# Editing a minibinder for the phage regulatory protein Rha

The target is the phage regulatory protein Rha from Eubacteriales, possibly just one domain of it, and the binder is a 68-residue miniprotein. All structures and effects on binding here are computed predictions, not measurements.

Target sequence: MNELTVINHNGQLLIDSREVARITDKDHSNLMRDIRGYIDILDTPDSNLKAANFFIESTYMDRQNQERRCYLLTRKGCDMVANKMTGEKGGEMI

Starting binder: NEIKISDRTVRRVARRVRRRLRRAARRRGRPLSRPEKRAEVRRIAEEYSRRNPLAGLLVALVGLIILG

This is the structural model for those sequences.
Amino acid sequence: MNELTVINHNGQLLIDSREVARITDKDHSNLMRDIRGYIDILDTPDSNLKAANFFIESTYMDRQNQERRCYLLTRKGCDMVANKMTGEKGGEMI
Amino acid sequence: NEIKISDRTVRRVARRVRRRLRRAARRRGRPLSRPEKRAEVRRIAEEYSRRNPLAGLLVALVGLIILG
Repeated sequence: MNELTVINHNGQLLIDSREVARITDKDHSNLMRDIRGYIDILDTPDSNLKAANFFIESTYMDRQNQERRCYLLTRKGCDMVANKMTGEKGGEMI
Repeated sequence: NEIKISDRTVRRVARRVRRRLRRAARRRGRPLSRPEKRAEVRRIAEEYSRRNPLAGLLVALVGLIILG
């Protein structure tokens, strides 16, 4: 990885889900599915947490000039992805 | 609108985070569990965020690399 791109969106610092997938060696489609699942958990009516504090929907243009979906992650979003990737995928008692 | 962060900067932040994790393990007299490592990284990120939001984000991203 030669450079890491951080987006400044109206004073809010974010990282694109494509960058997260690249640095974690994870398929972007799989990461998108995981994030949508986290959003579903966060968006419960009784939660004090709001999904927008972690993940913001966005888009990008692919090589064929087709608009595709991605997420912009806050620091809290990055923390959540890190927690779920390592703590939940073991399958054994670790 | 974009901030480019060099590999050198990422490596420097990673070294500091690893040092903090080692120091925390020594203070406890035992290896940190994965939740304990995550809590320490979150604490470091919060600490850095108070003065420099970019630094806090970098610590969180380094946590993804180290603990992912």

The binder is a short strand followed by three helices. Its strand residues N1, I3 and I5 form backbone hydrogen bonds with the target's N8, V6 and L4. Its third helix lays L54, L57, L61, L64 and I65 across a mostly hydrophobic target surface that includes L13, I15, I23 and C78. From its second helix, R38 and S49 hydrogen-bond to the target's N83 and R75.

Each variant is made from, and compared with, the best design so far, called the template. Edits always name binder residues.

## 1. L57E and G68D

With L57E and G68D, the binder likely ranks far below the template. L57 rests against the target's V6, L13 and R75, while the terminal G68 has no stable partner. The variant cannot be placed reliably. Burying a charge at 57 is a plausible cause, though the edits are not separated.

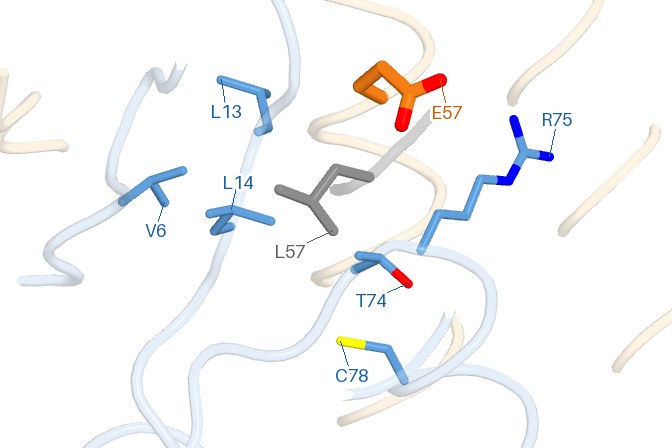
L57E beside the target's V6, L13 and R75, with the old side chain gray, the new one orange and target residues blue. Dashes in these pictures mark polar contacts in a single prediction; the text counts only contacts that most of the models share.

## 2. E46I and L61H

According to the prediction, E46I and L61H make the binder far worse at holding the target. E46 only grazes the target's R75, whereas L61 nestles among its L4, I15 and C78. No dependable binding mode emerges, perhaps because polar histidine suits that greasy patch poorly.

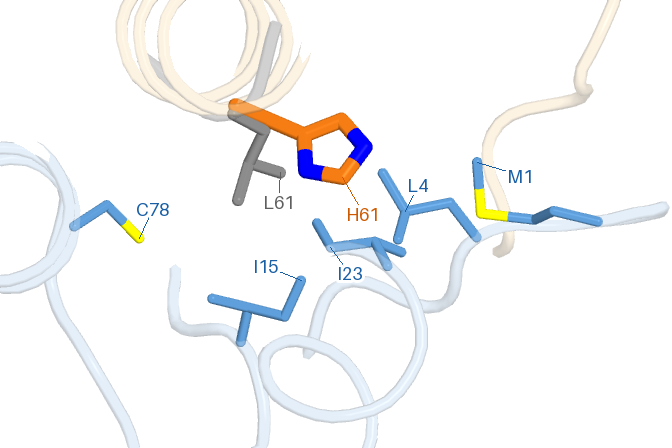
L61H, laid onto the template's pose, near the target's L4, I15 and C78.

## 3. R38Y and L57Q

Probably, R38Y and L57Q leave the binder gripping less tightly. Y38 keeps arginine's hydrogen bond to the target's A82 backbone but loses the one to N83. Q57 bonds to the target's R75 backbone and gives up V6 and L13, which looks like a poor trade of hydrophobic packing for a polar link.

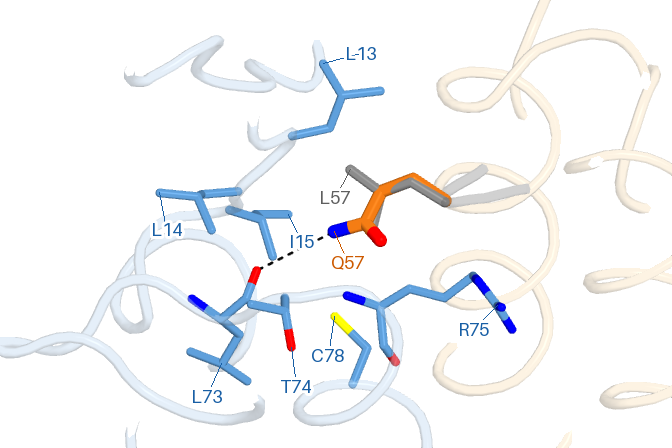
L57Q near the target's L13, T74 and R75.

## 4. E2G and D7E

The E2G and D7E variant is expected to roughly keep the template's affinity. G2 loses most of the contact with the target's T5. In the first helix, D7 touches the target's M1 and N2, while E7 keeps N2 and adds a backbone bond to it. Neither original side chain seems essential, and the template stays.

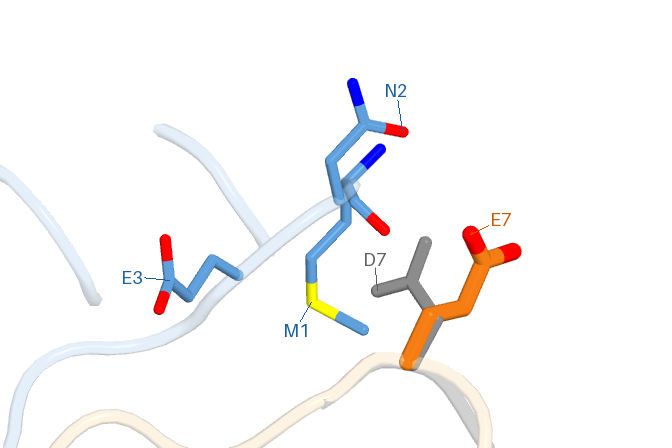
D7E beside the target's M1, N2 and E3.

## 5. R38H and L57H

For R38H with L57H, the computed verdict is detrimental. H38 touches the target's A82 and N83 without arginine's hydrogen bonds. H57 bonds to the target's L13 backbone and reaches L14 and T74 but leaves V6, which the binder's I3 now leans on. The new contacts apparently do not repay the losses.

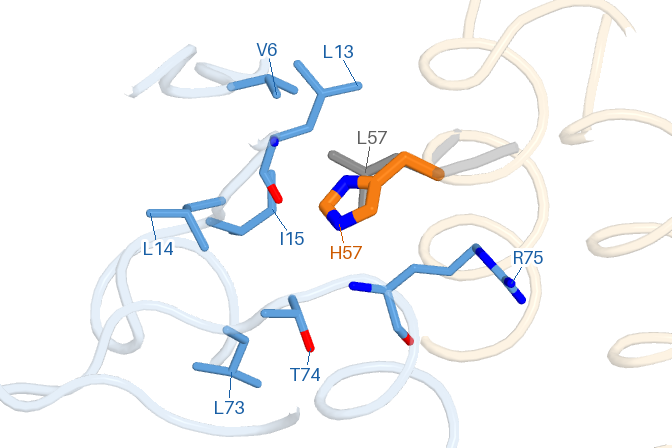
L57H near the target's V6, L13, L14 and R75.

## 6. R38I and L57N

If R38I and L57N are tested together, they are predicted to come out far behind the template. The variant has no trustworthy pose to inspect. Isoleucine cannot make arginine's bonds to the target's A82 and N83, and short, polar asparagine is presumably a poor cover for its V6 and L13.

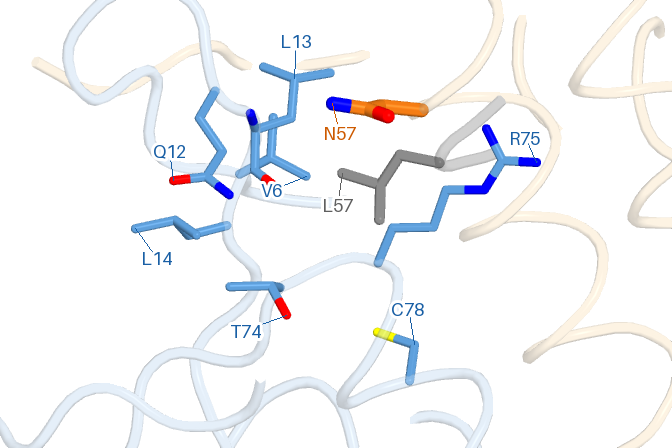
L57N near the target's V6, L13 and R75.

## 7. V10Y and L57I

With V10Y and L57I, the binder likely ranks below the template. Position 10 only brushes the target's L4 either way, and I57 keeps leucine's target partners V6, L13 and R75. Elsewhere, the binder's R34 loses the target's T86. These small changes do not clearly explain the drop.

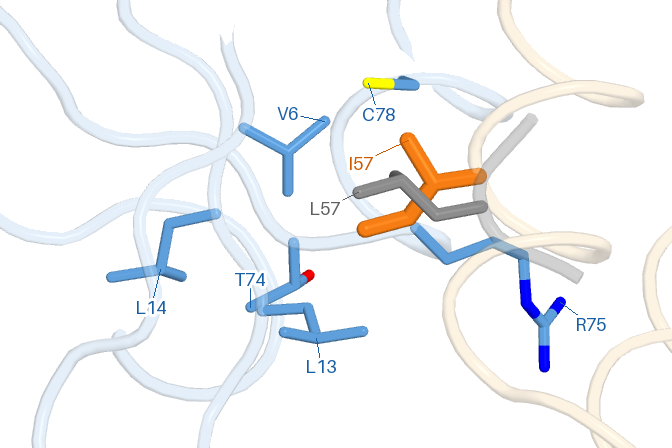
L57I beside the target's V6, L13 and R75.

## 8. N1D and L61R

The prediction has N1D and L61R making the binder much worse at holding on. D1 loses the backbone bond to the target's N8, and R61 leaves the target's L4, I15 and C78 for I23. The pose shifts, and the binder's K4 and R34 lose their packing against the target's T5 and T86. The hydrophobic patch probably rejects arginine's charge.

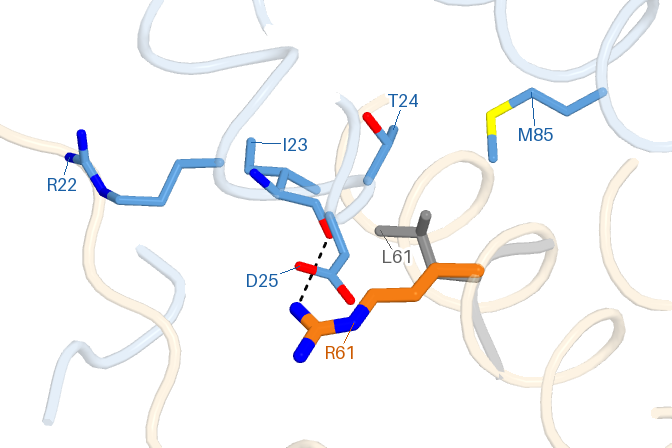
L61R, with the old binder laid onto the new pose, near the target's R22, I23 and T24.

## 9. N1S and L61Y

N1S and L61Y probably leave the binder attached far more tightly, as modelled. S1 retains the backbone bond to the target's N8. Y61 keeps the target's L4 and I15, exchanges C78 for E19 and I23, and hydrogen-bonds to E19. Tyrosine seems to fit because its ring covers hydrophobic surface while its hydroxyl finds a polar partner.

The binder's L57 also gains the target's I15, and its L64 gains V20 and I23. Both edits enter the template.

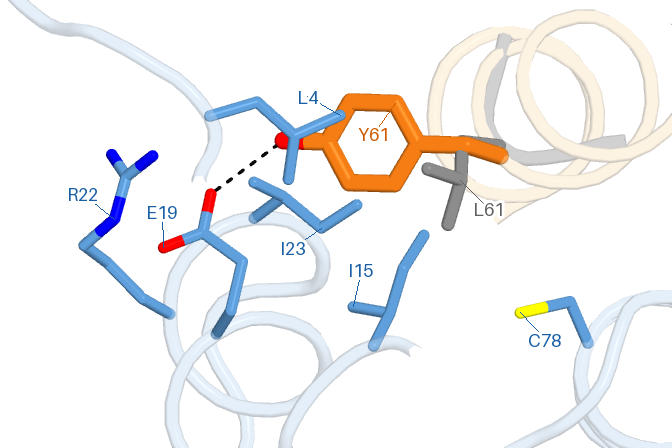
L61Y among the target's L4, I15, E19 and I23.

## 10. I5M and D7Q

The I5M and D7Q variant is predicted to retain about the same affinity. M5 reproduces isoleucine's backbone bond and packing with the target's L4. Q7 engages the target's N2 more than D7 does, while the binder's R38 loses a hydrogen bond to the target's T86. Neither edit is kept.

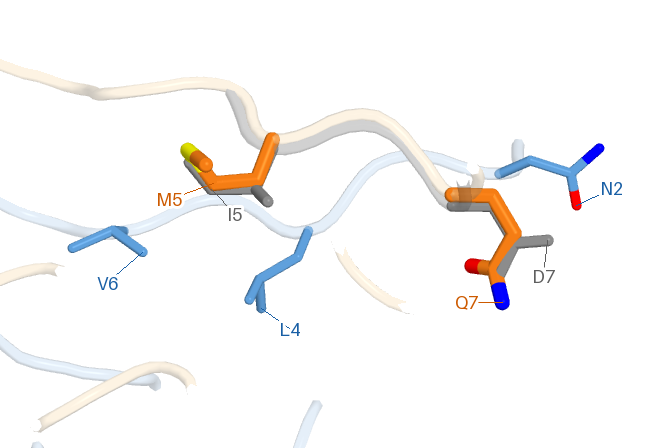
I5M and D7Q beside the target's N2, L4 and V6.

## 11. I5V and G68N

The computed verdict on I5V with G68N is beneficial. The smaller V5 keeps the backbone bond to the target's L4 but no longer presses against it. Where G68 merely skims the target's T86, N68 settles against its T24 and bonds to that backbone. This new anchor may explain the gain, although it is not isolated. Both edits carry forward.

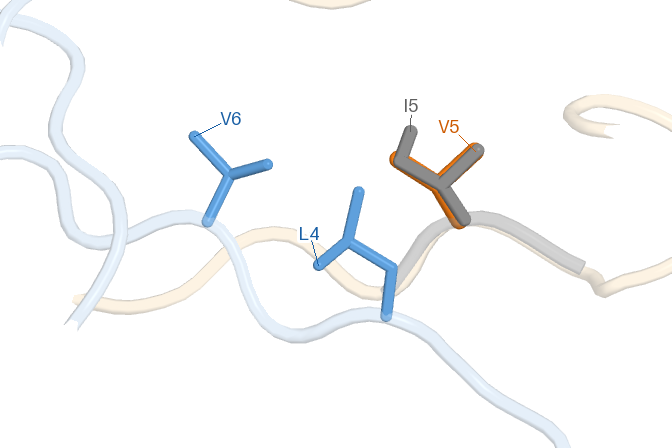
I5V beside the target's L4 and V6.

## 12. S1Q and Y61L

If tested, S1Q with Y61L is expected to finish behind the template. Q1 keeps the backbone bond to the target's N8 and adds packing there. L61 touches the target's I15, I23 and C78 but loses L4 and E19. The binder's L57, A60 and L64 also lose contacts, supporting the idea that tyrosine helps seat the whole helix.

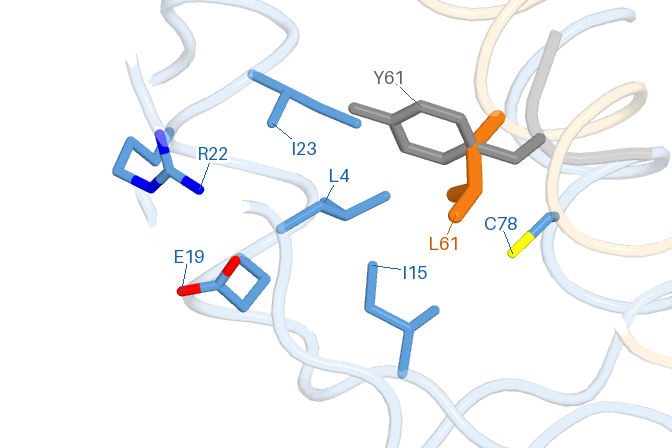
Y61L among the target's L4, I15, E19 and C78.

## 13. E2R and L54I

With E2R and L54I, the binder likely falls below the template. R2 lies against the target's T5 as glutamate does. I54 holds the target's L13 but loses V6, so isoleucine's branching near the backbone may fit less well, though the charge reversal could also matter.

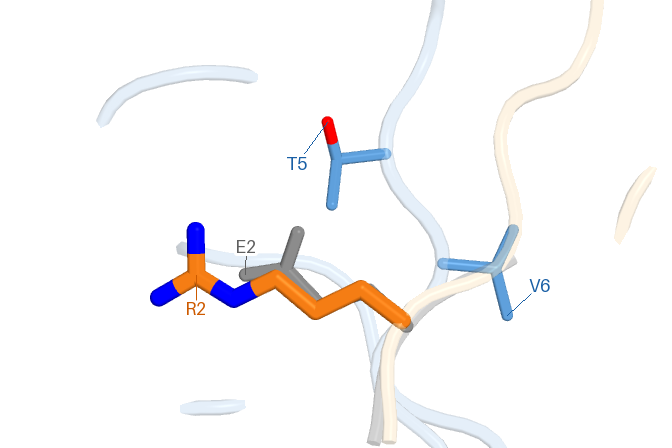
E2R beside the target's T5 and V6.

## 14. D7F and R38A

According to the prediction, D7F and R38A improve the binder's hold. F7 keeps the backbone bond to the target's N2 and spreads over N2, E3 and L4. In this template R38 only rests against the target's N83, as A38 does, so shortening it appears to sacrifice little. Both edits join the template.

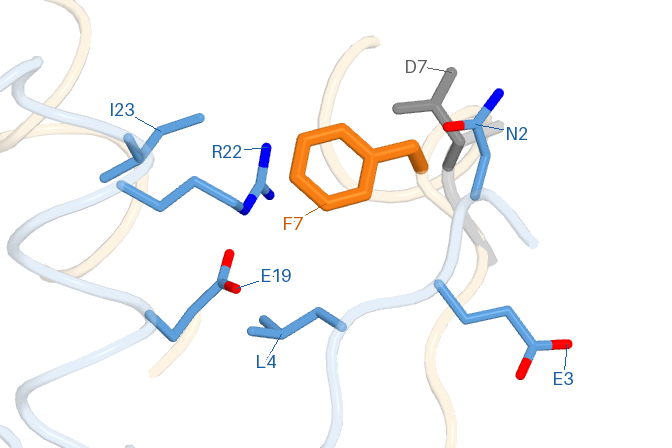
D7F beside the target's N2, E3 and L4.

## 15. F7N and I65V

F7N and I65V probably leave modelled binding about as tight. N7 keeps the target's N2 but loses E3 and L4, and V65 meets the target's I23 as isoleucine does. This casts doubt on the phenyl ring as the sole source of the previous gain. The template is unchanged.

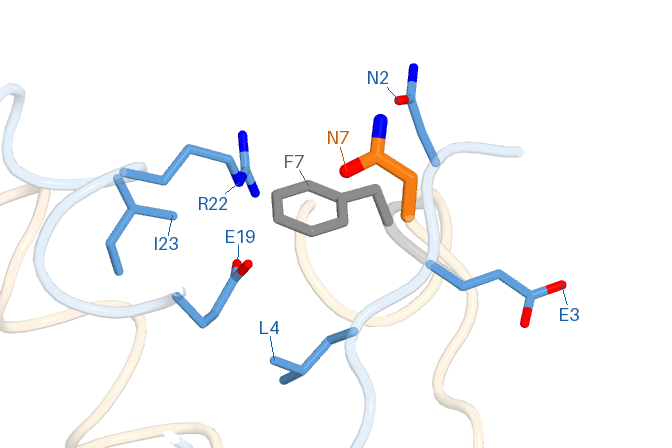
F7N beside the target's N2, E3 and L4.

## 16. K4N and A38N

The K4N and A38N variant is expected to roughly match the template's affinity. N4 preserves lysine's hydrogen bond to the target's T5 while its packing moves to E3, and N38 touches the target's N83 as alanine does. Little changes, and neither edit is adopted.

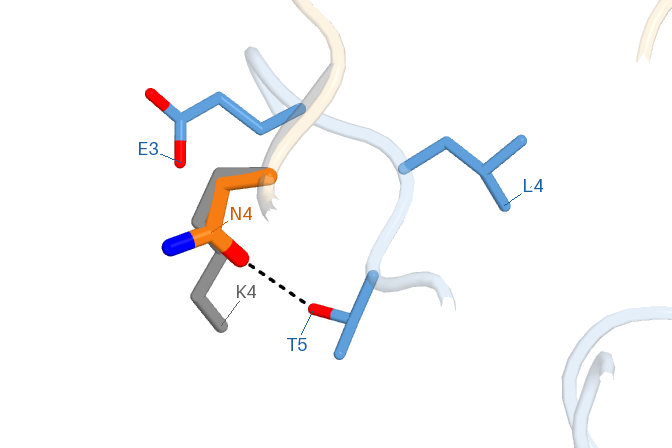
K4N beside the target's E3, L4 and T5.

## What this target wants

The best design is variant 14, carrying N1S, I5V, D7F, R38A, L61Y and G68N. It is predicted to bind far better than the start, with a confidently modelled interface.

Final binder: SEIKVSFRTVRRVARRVRRRLRRAARRRGRPLSRPEKAAEVRRIAEEYSRRNPLAGLLVAYVGLIILN

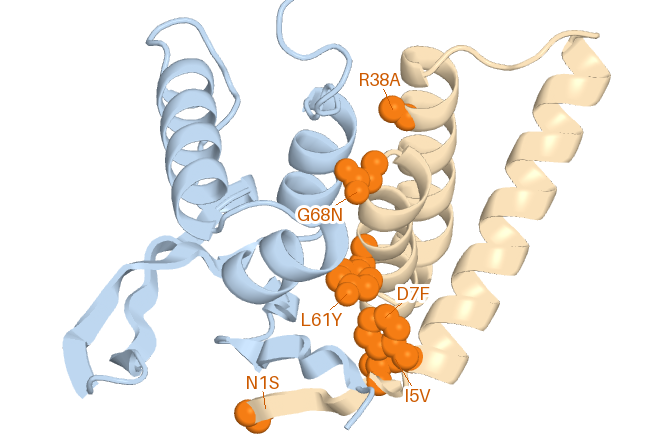
The final complex, with the target pale blue, the binder pale orange and side chains that differ from the start as orange spheres.

The predictions favor a binder strand paired with the target's backbone from L4 to N8, alongside a hydrophobic third helix. On that helix they favor leucines at 54 and 57 over the target's V6 and L13, and tyrosine at 61, bridging the target's L4, I15 and I23 to E19. The binder's L64 also packs broadly, though it is never varied. Asparagine at 68 may usefully secure the end to the target's T24, while binder positions 4, 5, 7, 38 and 65 appear to accept some variety.

The predictions disfavor polar or charged residues at binder position 57, histidine or arginine at 61, and possibly even isoleucine at 54 or 57. Because every variant pairs two edits, these preferences remain inferences.